# Fitting a minibinder to a virion structural protein

This site poses a mixed chemical problem. An N-terminal loop presents oily side chains, while nearby strands offer backbone groups and charges. A binder has to cover the oily surface while finding partners for any polar groups it shields from water.

The target is a virion structural protein, or possibly one domain of it: MSFTFTAPRKDPAATLDYEMDWSAVLSDGETITAQAVTCPDDDITISSVAQASGIVRWRVAGGTSGSSYPITVEITTSAGQVDQRTVSIPVRDR

The starting design is a 92-residue minibinder: GLSREERLEIFMRRLERYVEAYLDGEDVEALRRELVSSFKSEEDQEAVMNFLRELIEAYEESLKNLESGRVRIKPNKAFERKFNDLLARLLR

All structures and outcomes here are computed, and none comes from an experiment. Each candidate is made from, and compared with, the best design so far, called the template. Residues belong to the binder unless marked as the target's.

## The helices and the target's N-terminal loop

Suppose someone claims that E16->H, in helix 1, impairs recognition of the target. Is that true?

Prediction: No, recognition stays about steady, and the template stands. Glutamate hydrogen-bonds to target S88, whereas histidine only brushes target T6. That bond seems dispensable.

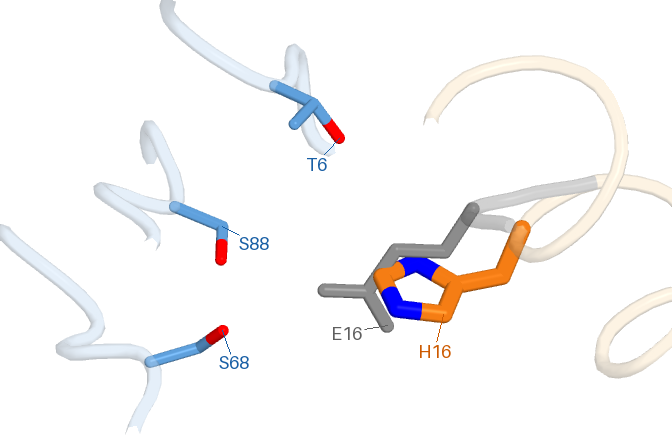
E16->H near target T6, S68 and S88, with the old side chain gray, the new one orange and target residues blue. The close-ups each come from a single predicted structure, whose polar contacts are dashed; the text goes by what most predictions agree on, which may be fewer bonds.

How does F51->I, in helix 3, change engagement with the target?

Prediction: Engagement is essentially unchanged, so F51 stays. Its ring only grazes target F3 in this template, and isoleucine makes no lasting contact, so there is probably little to lose.

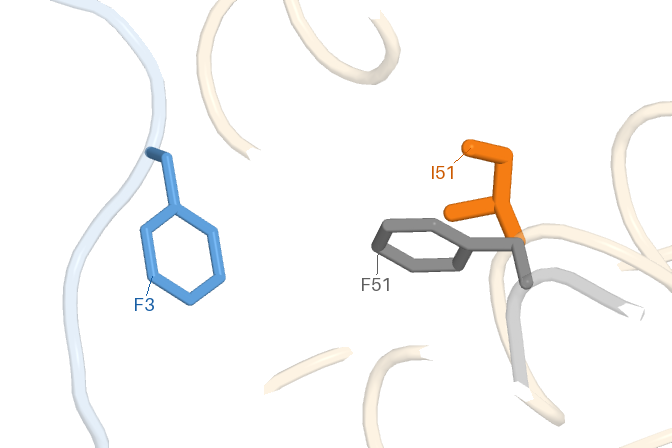
F51->I beside target F3.

Should we expect M12->A, in helix 1, to leave binding intact or change it?

Prediction: It changes binding for the better, and this candidate becomes the template. Methionine has no stable contact with the target, but alanine rests against target M1. E16 also gains target T6, although F83 loses target M1. The smaller side chain may make room for the target's terminus.

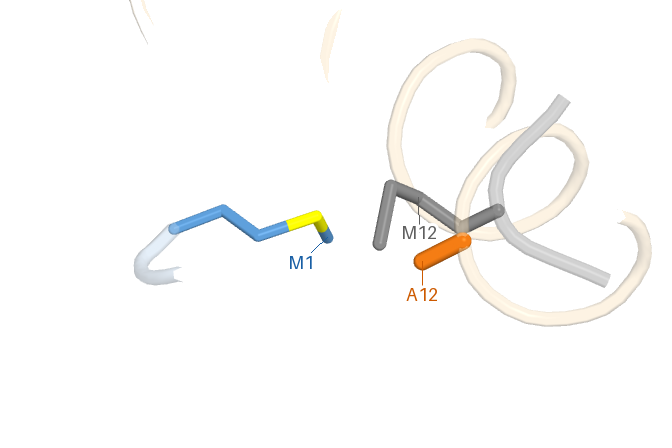
M12->A beside target M1.

Do V19->A in helix 1, V71->I in the binder's strand and F79->D in helix 4 together weaken or strengthen the grip?

Prediction: They strengthen it, and all three carry forward. Position 19 still touches target T6, and position 71 keeps its packing on target P8 and Y18 and its backbone bonds to target D17 and E19. Position 79 shifts from target F3 to target F5. L23 gains target T6 and A7, while E80 loses its salt bridge to target R85. Reduced bulk may let the loop settle closer, but no single mutation can take the credit.

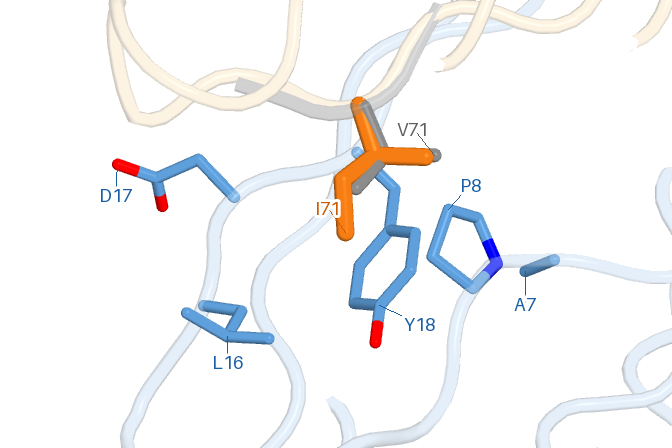
V71->I among target A7, P8, L16, D17 and Y18.

Does Y59->L, in helix 3, favor binding or disfavor it?

Prediction: It favors binding and joins the template. Tyrosine lies against target T6 and hydrogen-bonds to its backbone. Leucine instead meets target F5, as L55 and A58 now do. A nonpolar cradle for that ring appears to be worth more than the lost bond.

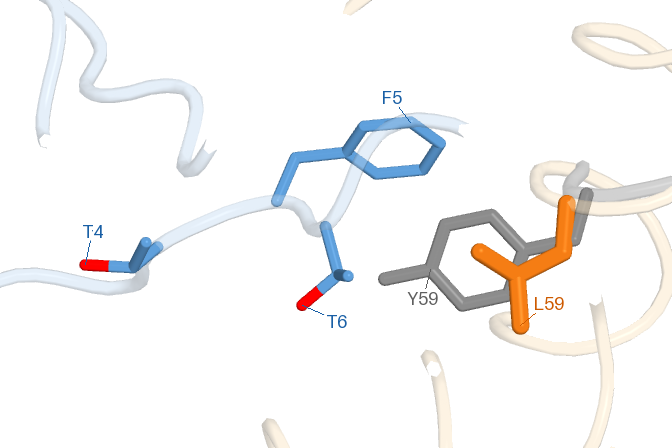
Y59->L beside target T4, F5 and T6.

## The polar flanks and the terminal patch

What effect do E20->I in helix 1 and P75->V, just after the strand, have on affinity?

Prediction: Affinity decreases, and the template stands. Isoleucine keeps the contact with target P90 but cannot form glutamate's salt bridge to target R92. Valine trades contact with target V25 for target D21 and W22, adding a backbone bond to the former. The lost charge pair or the loss of proline's rigidity could be responsible.

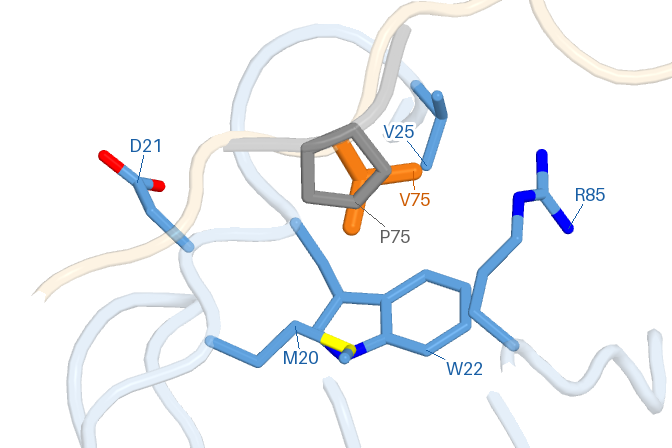
P75->V among target M20, D21, W22, V25 and R85.

Is it true that L87->A, in helix 4, impairs recognition?

Prediction: Yes, recognition suffers, so L87 stays. Leucine lies against target M1, and alanine loses that contact with nothing gained elsewhere. This position seems to need a nonpolar side chain with some reach.

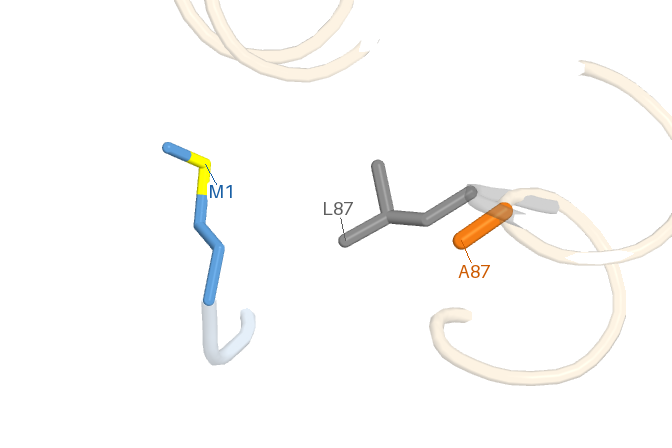
L87->A beside target M1.

How do F51->Y and L59->T in helix 3, with F83->G in helix 4, change engagement?

Prediction: They weaken it greatly and are discarded. Tyrosine preserves the contact that F51 makes with target F3 in this template, but threonine loses target F5. F83 spans target M1, S2 and F3, whereas glycine only grazes the last. Uncovering these oily residues is a likely cause, and glycine may also loosen the helix, but the effects cannot be separated.

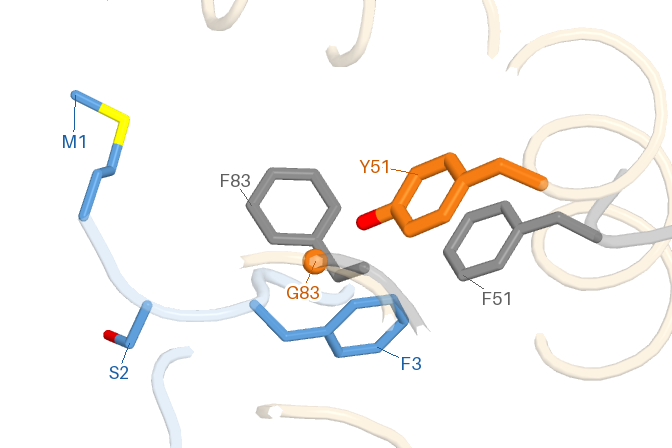
F83->G and F51->Y around target M1, S2 and F3.

Should we expect E80->K, in helix 4, to preserve binding or alter it?

Prediction: Binding remains about the same, and E80 stays. Glutamate touches target S2 and hydrogen-bonds to the backbone of target F3. Lysine instead forms a salt bridge with target D83 while approaching the like charge of target R85. These gains and losses may cancel.

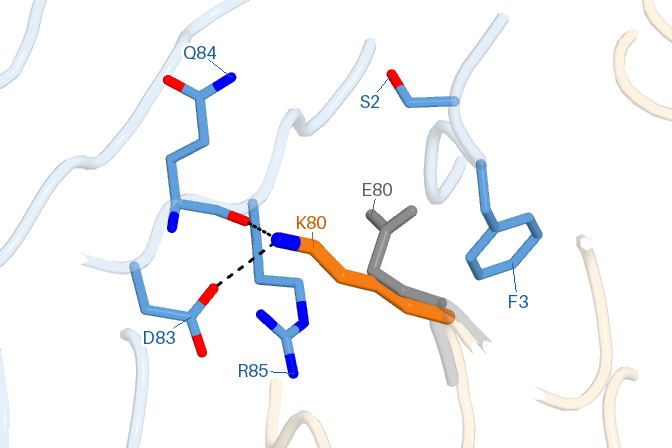
E80->K near target S2, F3, D83, Q84 and R85.

## Along the loop, from target M1 to P8

Does L66->I, in the loop before the binder's strand, loosen or tighten the grip?

Prediction: Neither, so L66 stays. Both isomers sit against target P8, suggesting that either nonpolar shape suits the proline ring.

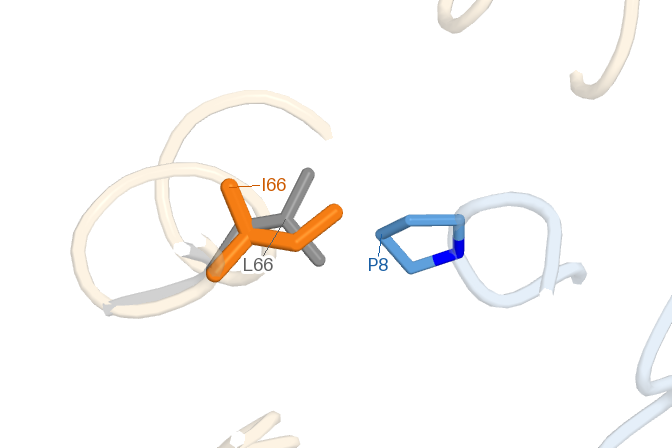
L66->I beside target P8.

Does L8->Y, in helix 1, favor or disfavor binding?

Prediction: It disfavors binding and is dropped. Both side chains touch target M1. E9 loses its contact with that methionine, while N84 gains a bond to its backbone. The larger, more polar ring may fit less well, though the contacts do not clearly explain the decline.

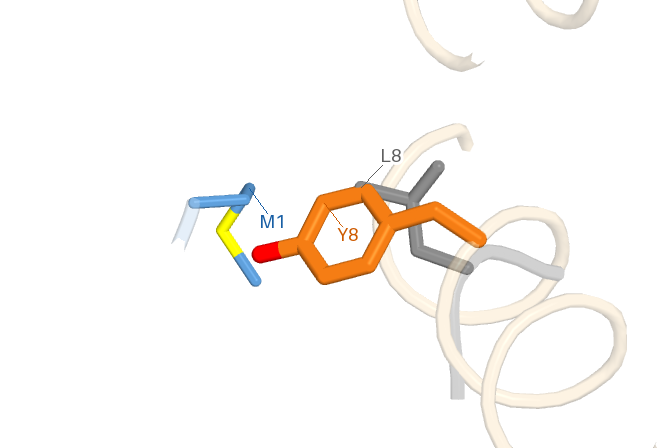
L8->Y beside target M1.

What happens to affinity with L63->P in helix 3 and L87->N in helix 4?

Prediction: Affinity falls sharply, and the template stands. The leucines cover target P8 and M1, respectively, which their replacements hardly reach. L55, A58 and L59 all lose target F5 too. Proline may distort helix 3, while polar asparagine is a poor partner for methionine, so either could contribute.

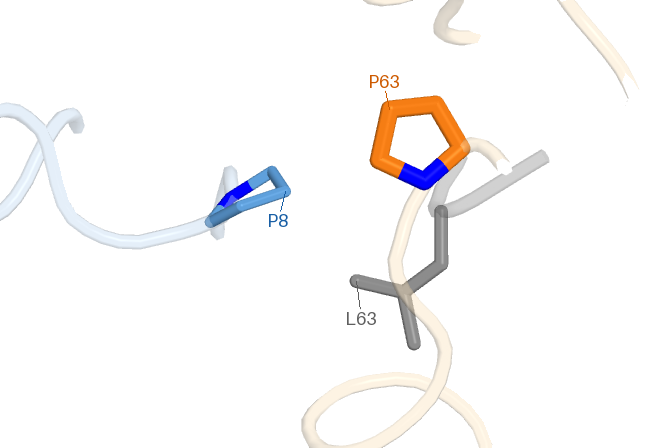
L63->P beside target P8.

Is it true that L55->Y in helix 3, together with I71->V in the strand, impairs recognition?

Prediction: No, recognition improves, and this candidate becomes the template. Leucine touches target F5. Tyrosine lies against both target F3 and F5 and hydrogen-bonds to the backbone of target T6, a partner lost earlier with Y59. The restored valine keeps isoleucine's contacts, and L66 gains target L16. Tyrosine's mix of ring and hydroxyl is a plausible explanation, although it is not tested alone.

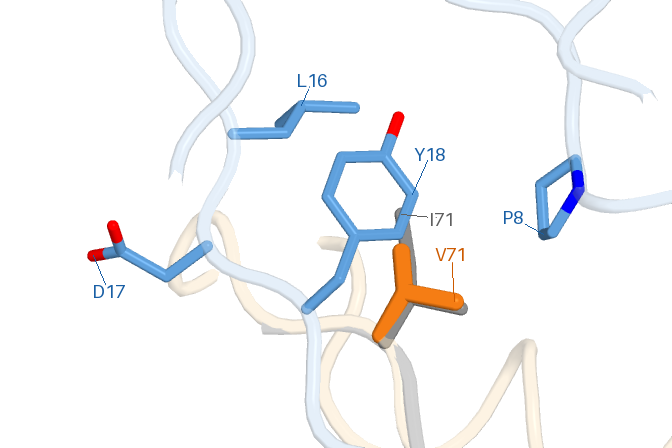
I71->V among target P8, L16, D17 and Y18.

How does E80->D, in helix 4, change engagement?

Prediction: Engagement hardly changes, and E80 stays. The shorter acid keeps the hydrogen bond to the backbone of target F3 and also touches target S2. As with lysine, the position appears tolerant.

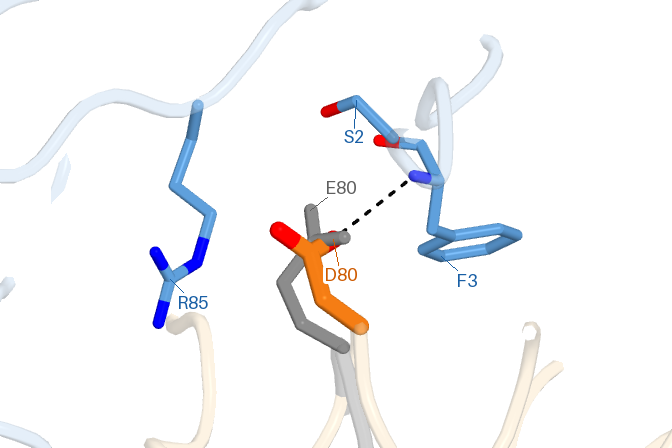
E80->D near target S2, F3 and R85.

Should we expect F51->L in helix 3, L66->D in the following loop and F83->Q in helix 4 to leave binding intact or change it?

Prediction: They change it much for the worse and are discarded. Position 51 loses target F3, and position 66 loses target P8 and L16. Glutamine keeps target F3 but gives up target M1 and S2. New hydrogen bonds from Y55 evidently do not compensate. The loss of nonpolar cover is a likely cause, though no one mutation can be blamed.

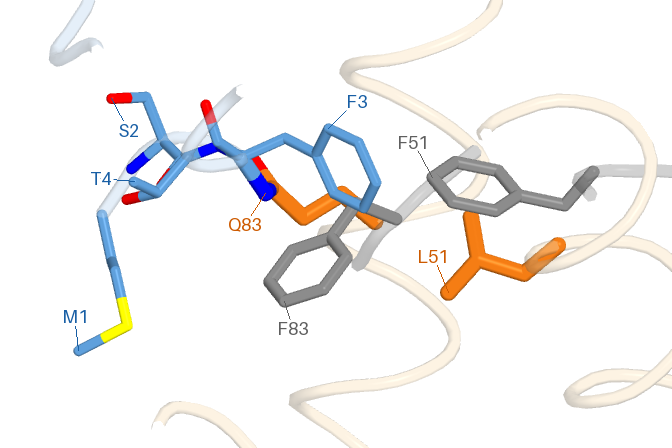
F83->Q and F51->L around target M1, S2, F3 and T4.

Does E16->K, in helix 1, weaken or strengthen the grip?

Prediction: The grip is essentially unchanged, so E16 stays. Glutamate now only skims target T6, and lysine skims target T6 and S88. Charge seems to matter little at this marginal position.

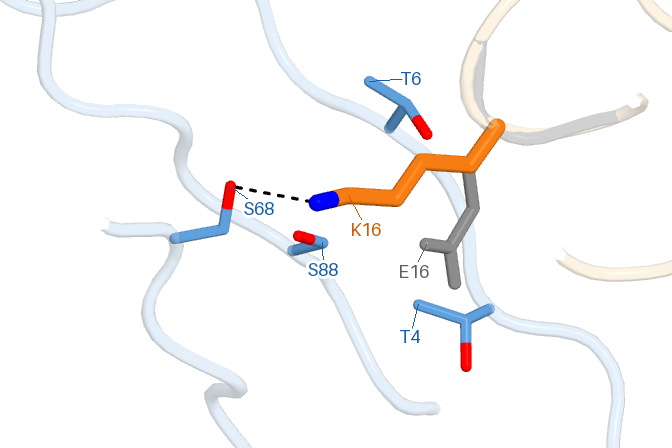
E16->K near target T4, T6, S68 and S88.

## What this target wants

The best design carries M12->A, V19->A, L55->Y, Y59->L and F79->D, with position 71 back at valine. It is predicted to bind far better than the start, and its modelled interface is confident.

Its sequence is: GLSREERLEIFARRLERYAEAYLDGEDVEALRRELVSSFKSEEDQEAVMNFLREYIEALEESLKNLESGRVRIKPNKADERKFNDLLARLLR

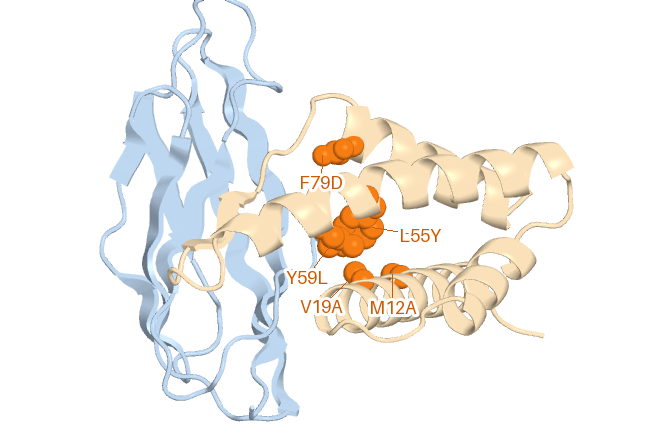
The whole final complex, with the target pale blue, the binder pale orange and side chains that differ from the start as orange spheres.

The predictions favor a fitted nonpolar groove for the target's N-terminal loop. Around target M1, they favor leucines at 8 and 87 and a small alanine at 12. Aromatic F51, Y55 and F83 cover target F3, while Y55, A58 and L59 cradle target F5, with the tyrosine hydroxyl also reaching the loop's backbone. Target P8 sits against aliphatic side chains at 23, 63, 66 and 71.

Beside the groove, V71 and I73 pair through their backbones with the target's strand. R72 forms salt bridges with target E19 and D21, as E20 does with target R92 and D24 with target R9. These interactions persist from the start, but none is tested in isolation. Positions 16 and 80 accept either charge.

The predictions disfavor tyrosine at 8, alanine at 87, and replacing E20 and P75 together. The largest modelled losses come from combined mutations that replace the groove's nonpolar lining with polar residues, glycine or proline.